# Side-chain preferences of a nanobody against Darcynin 1

Target sequence, Darcynin 1: MYMVMLGYSISPQWLALPRTERQRLKAAHLAPLIEKYADRVRARFFDAEAFYTRFSDFALFETDDLTAYYHLVEELRDTPLVGQGYLTFKDVVLGIEDGHEHFERTLAA

Starting nanobody sequence: QLQLVESGGGLVQAGGSMRLSCAASRNISDLSVGWHRQAPGKQRELVAKILLDRIVYADSVKGRFTISRDNTKNTVYLQMNSLKVEDTAVYYCAARGPFEVETYWGQGTQVTVSS

Predicted starting complex, target first:
Amino acid sequence: MYMVMLGYSISPQWLALPRTERQRLKAAHLAPLIEKYADRVRARFFDAEAFYTRFSDFALFETDDLTAYYHLVEELRDTPLVGQGYLTFKDVVLGIEDGHEHFERTLAA
Amino acid sequence: QLQLVESGGGLVQAGGSMRLSCAASRNISDLSVGWHRQAPGKQRELVAKILLDRIVYADSVKGRFTISRDNTKNTVYLQMNSLKVEDTAVYYCAARGPFEVETYWGQGTQVTVSS
Repeated sequence: MYMVMLGYSISPQWLALPRTERQRLKAAHLAPLIEKYADRVRARFFDAEAFYTRFSDFALFETDDLTAYYHLVEELRDTPLVGQGYLTFKDVVLGIEDGHEHFERTLAA
Repeated sequence: QLQLVESGGGLVQAGGSMRLSCAASRNISDLSVGWHRQAPGKQRELVAKILLDRIVYADSVKGRFTISRDNTKNTVYLQMNSLKVEDTAVYYCAARGPFEVETYWGQGTQVTVSS
């Protein structure tokens, strides 16, 4: 099981949009991508701005299929959400569930 | 780290064809690689990209442009046919790894389509 954390910032231009327009853009561009990959990638979104200064928000992607994650994120980059600067990716961290335990078994050989 | 160098741009008549090349300084088989363009006064937009076994085209270029790559030569190509004046732009090669935030960009090559 892989976990990928994607940290991103939300722009002032996004925050200045009416709530209805923000909802429309998410429904048109984000929700379909999440659903398209839902059988292979579980995505969760978190607000981080009160607790971290590098980015205002982050997403966690749980998957056994990193190719599906890669396709999902690259399609997201192709949407107006990223292409028009409403979202800016700031950091990506890859984790492997129980990776420390696997590493220790490898060293014991 | 990764350097991208475009070539093949220039002046072409509407209806004509042109092929762009992008040479990468290292192996690109595991990268998202492709082409973006920026016309004067407009935002940079995706034209075409290859991600593993998938190819994506902007709607405005489907059926006219073909992206390909040669991983043994670390090179990405854009074949542009049936060119229109609206295709006039600076064309940028771009590459990105699966866990990288930043995009690697080439310096760009000018494509000018005259009527």

All structures and binding effects described here were computed, and none was measured. Residues are numbered sequentially along each chain, without an antibody numbering scheme.

The site combined a helical surface, from target L66 to D78, with strand residues including V4, F89 to V92 and L94. In the starting model, binder K49, R54 and R96 formed salt bridges with an acidic patch made of target E74, E75 and D78. Binder S32, L51 and P98 lay around target Y70, while binder F99 and V101 reached the strands. Each step was compared with the template, the best design up to that point.

## The hydrophobic patch and the helical surface

The first step made the substitution F99Y in CDR3, after which the binder was predicted to hold the target far more loosely than the template did. The phenylalanine had rested among target V4, L66, Y69, V92 and L94, whereas the tyrosine variant could not be placed reliably. Tyrosine adds only a hydroxyl, which was probably costly to bury in such nonpolar surroundings. F99 was kept.

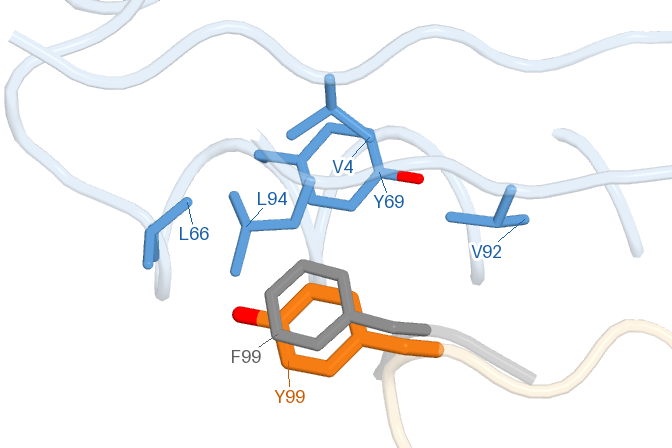
F99Y beside target V4, L66, Y69, V92 and L94, with the old side chain in gray, the new one in orange and target residues in blue. In every panel, a dashed line is a polar contact in that particular model; only those that persist from model to model count as bonds in the text.

With S32A in CDR1, predicted affinity improved over the template. Alanine preserved the backbone hydrogen bond to target Y70 and the contacts with Y70 and E74, but gave up the serine's hydrogen bond to E74. Since that carboxylate was already paired with binder K49 and R96, the hydroxyl may not have repaid the cost of leaving water. S32A entered the template.

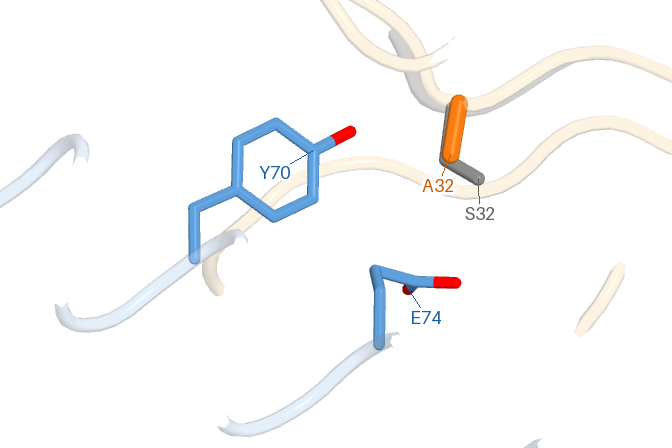
S32A with target Y70 and E74.

The L52G substitution in CDR2 boosted predicted affinity and was also carried forward. Leucine had leaned on target T67 and H71, while glycine only grazed H71. Elsewhere, binder K49 settled against target E74 and D78, and binder R54 against E75. R54 also lost its hydrogen bond to target Y37 and its proximity to the like-charged K36, and binder A32 lost its packing against Y70. A more flexible loop may have fitted the basic side chains better to the acidic patch.

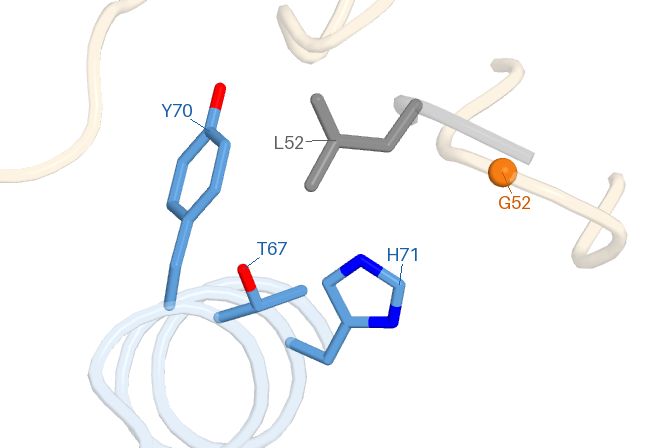
L52G with target T67, Y70 and H71.

After R96L in CDR3, the modelled hold on the target was far looser than that of the S32A+L52G template. Arginine had supplied a salt bridge to target E74 and a backbone hydrogen bond to Y70, and lay along target R77 despite their shared charge. No dependable binding geometry emerged with leucine. Loss of the charge pairing was a plausible cause, and the substitution was dropped.

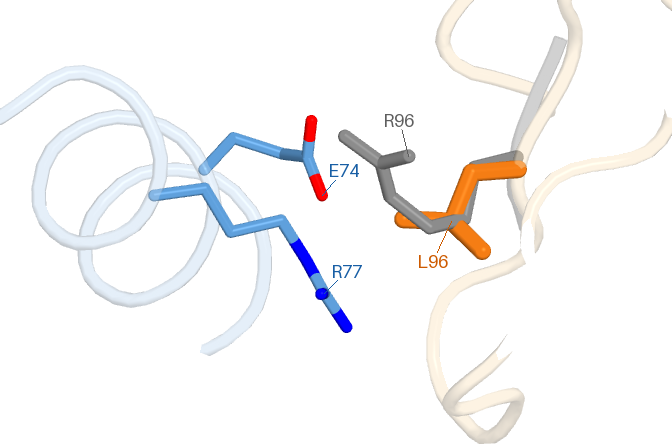
R96L with target E74 and R77.

For L51V in CDR2, computed affinity was greatly diminished. Leucine had spanned target Y70, H71 and E74, but the shorter valine reached only H71 and E74. Binder K49 also lost close packing with target E74 and D78, as did binder R54 with D78. This suggested that the leucine both covered the aromatic ring and helped to seat CDR2, and it remained in place.

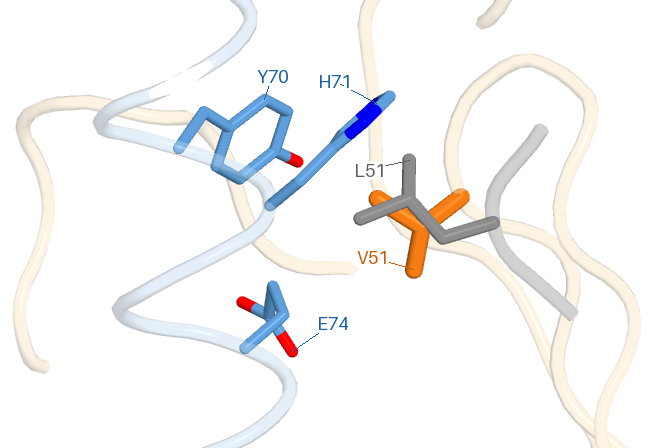
L51V with target Y70, H71 and E74.

## The strand contacts and the flanks of target Y70

The V101W substitution in CDR3 severely compromised predicted affinity and was set aside. Like valine, tryptophan lay against target F89, K90 and D91, and it added a hydrogen bond to the K90 backbone. However, the backbone hydrogen bond to target R77 disappeared, as did the packing of binder K49 against E74 and D78. The bulky indole may have gained its new contact by shifting the binder on the helical surface.

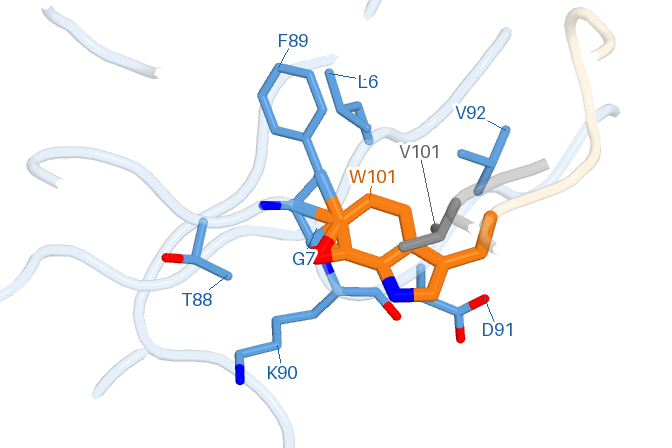
V101W with nearby target residues, including F89, K90, D91 and V92.

After L31R in CDR1, the binder was expected to hold on more loosely, and the template was unchanged. Both side chains made only marginal contact with target Y70, so the contacts did not explain the loss.

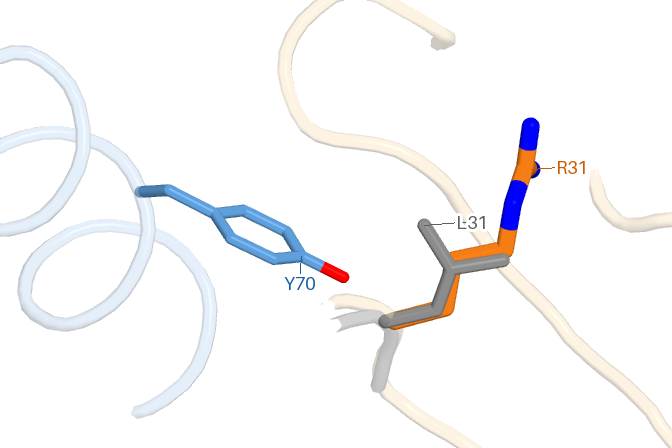
L31R with target Y70.

With F99L, predicted affinity stayed at about the template's level. Leucine no longer reached target L66 but still met V4, Y69, V92 and L94. Set beside the tyrosine result, this implied that nonpolar character mattered more here than an aromatic ring. With no clear gain, the template kept phenylalanine.

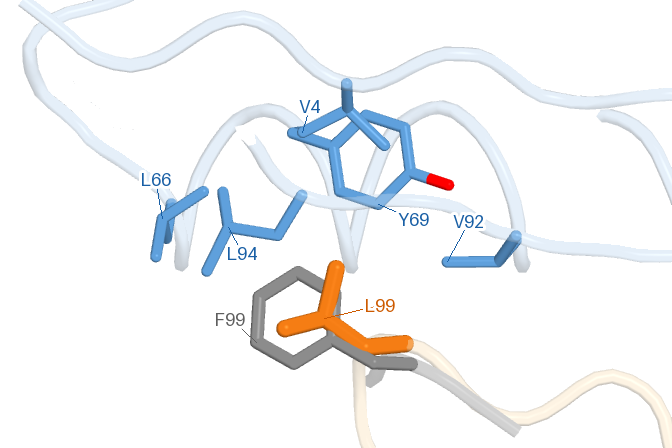
F99L with target V4, L66, Y69, V92 and L94.

## Along the CDR3 loop

The R96W substitution sharply reduced modelled affinity and was not adopted. The arginine's contacts with target Y70, E74 and R77 gave way to a complex too uncertain to interpret. Tryptophan offers a broad surface but no charge to pair with E74, and its rigid bulk probably made a poor substitute for a slender, flexible side chain.

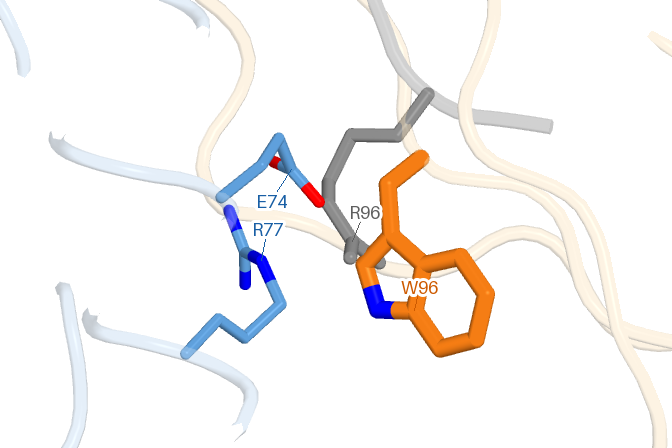
R96W with target E74 and R77.

After T103P, near the end of CDR3, the binder was predicted to hold the target more tightly. Neither threonine nor proline touched the target consistently, so direct contacts offered no explanation. Proline restricts the backbone and may have steadied the loop in a shape suited to binding. The template became S32A+L52G+T103P.

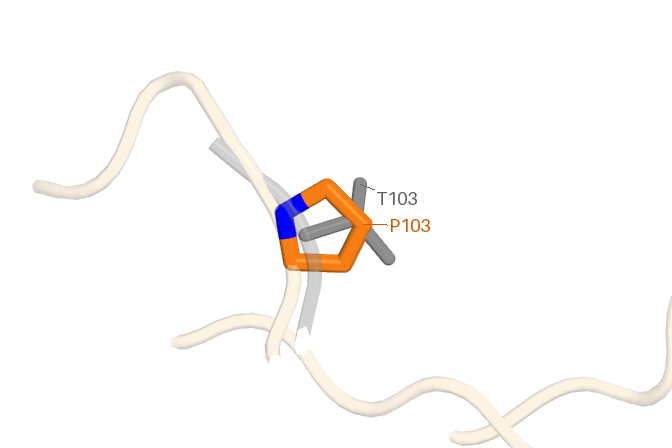
T103P, with no target residue close enough to be drawn.

For F99R, predicted affinity fell far below that of the new template. Phenylalanine had been in contact with target L66, Y69, V92 and L94, whereas the arginine variant had no trustworthy placement and was discarded. Burying a charge in this hydrophobic patch would be expensive, in keeping with the result for polar tyrosine.

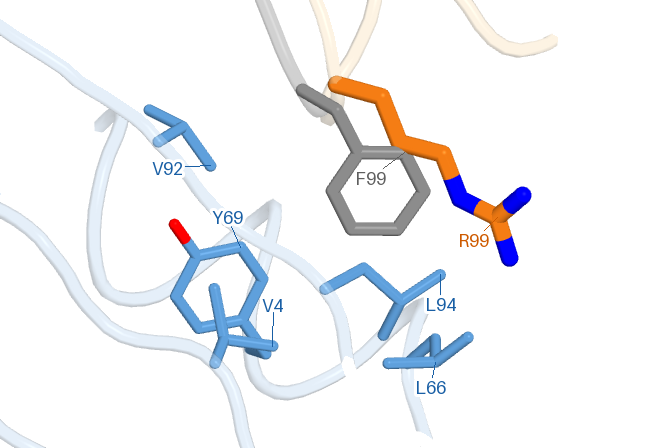
F99R laid onto the earlier design's pose, with target V4, L66, Y69, V92 and L94.

The G97L substitution left computed affinity about unchanged and was not carried forward. Leucine, like glycine, only brushed target Y70. Binder F99 gained contact with target V4, while binder E100 lost its backbone hydrogen bond to target R77, and these changes may have offset each other.

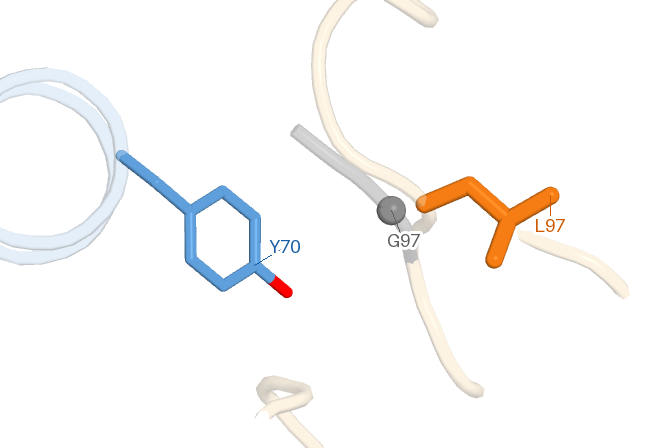
G97L with target Y70.

When R96L was repeated on the template containing P103, the predicted hold was again looser, though the drop was less severe. This time leucine could be placed, keeping the backbone hydrogen bond to target Y70 and the contact with R77 but lacking the salt bridge to E74. Binder F99 gained target V4, and binder E100 lost its bond to R77. The same exchange had accompanied G97L without evident cost, which pointed to the missing salt bridge as the likely cause. Arginine stayed.

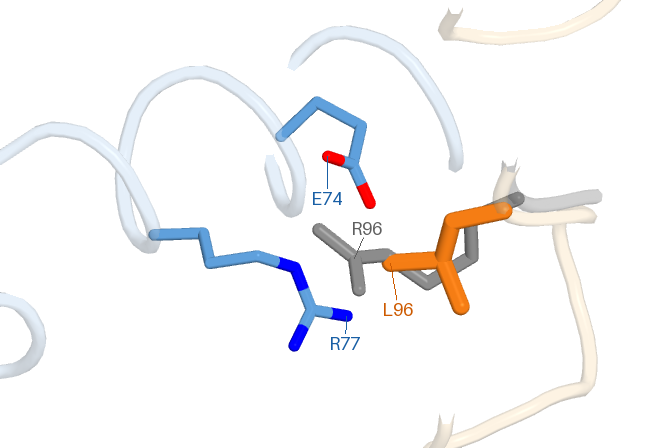
R96L in the P103 background, with target E74 and R77.

With G97E, expected affinity was greatly diminished, and glycine was retained. Glycine had made only glancing contact with target Y70, and the glutamate variant yielded no credible bound arrangement. Since leucine had been tolerated, charge was a likelier cause than size. A carboxylate here might be repelled by the target's acidic patch or compete for the neighbouring binder R96.

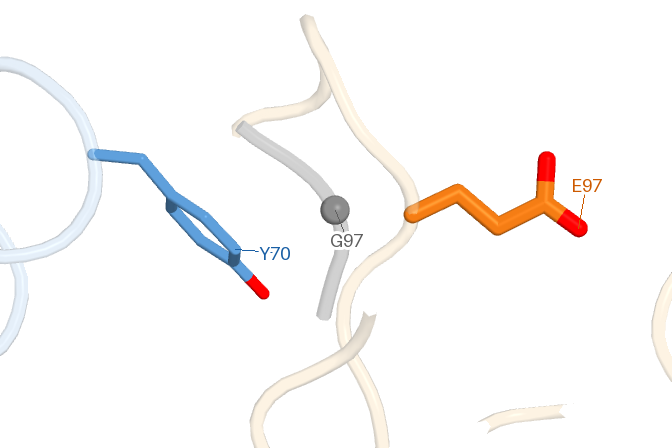
G97E laid onto the earlier design's pose, with target Y70.

The E100D substitution spared predicted affinity but brought no clear improvement, so it was not adopted. Both residues bonded to target R77 through their own backbone, which probably explains why shortening the acidic side chain mattered little.

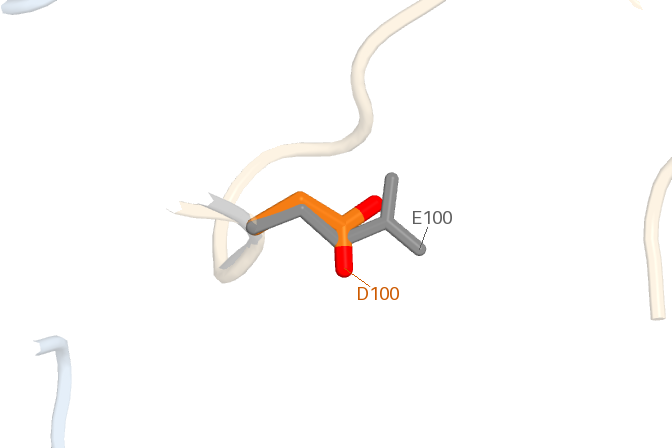
E100D, with no target residue near enough to be shown.

After G97W, the binder was predicted to hold on about as tightly as the template, which kept its glycine. Tryptophan skimmed target Y70 just as glycine had. As with leucine, binder F99 gained contact with target V4 and binder E100 lost its backbone bond to R77. The position appeared to have room for a large uncharged side chain without profiting from it.

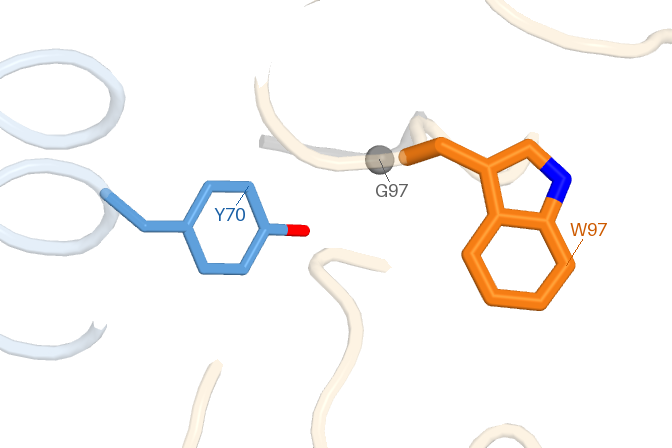
G97W with target Y70.

## The interface as a whole

The best design overall was S32A+L52G+T103P. It was predicted to bind far better than the starting nanobody, and its interface was modelled with moderate confidence.

Its sequence was: QLQLVESGGGLVQAGGSMRLSCAASRNISDLAVGWHRQAPGKQRELVAKILGDRIVYADSVKGRFTISRDNTKNTVYLQMNSLKVEDTAVYYCAARGPFEVEPYWGQGTQVTVSS

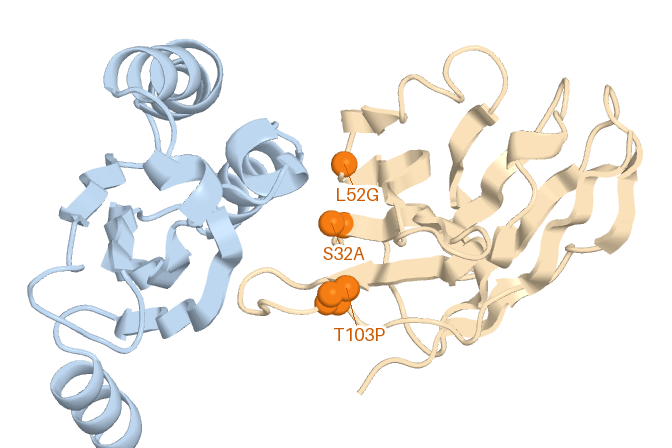
The final complex, with the target in pale blue, the binder in pale orange and the S32A+L52G+T103P positions as orange spheres.

On the helical surface, the predictions favored positive charge, with binder K49, R54 and R96 facing target E74, E75 and D78. Of these, only R96 was varied, and both uncharged replacements fared worse. Binder L51 appeared to need its full length to reach target Y70. Toward the strands, binder position 99 was best served by a nonpolar side chain, either phenylalanine or leucine, and position 101 by compact valine.

Around these anchors, the predictions favored alanine at binder position 32, glycine at 52 and proline at 103, none of which added a target contact of its own. Position 97 tolerated uncharged bulk, and position 100 accepted either acidic residue. The changes to avoid in the binder, on this computed evidence, were polarity or charge at 99, loss of the arginine at 96, shortening of 51 to valine, tryptophan at 101, glutamate at 97 and arginine at 31.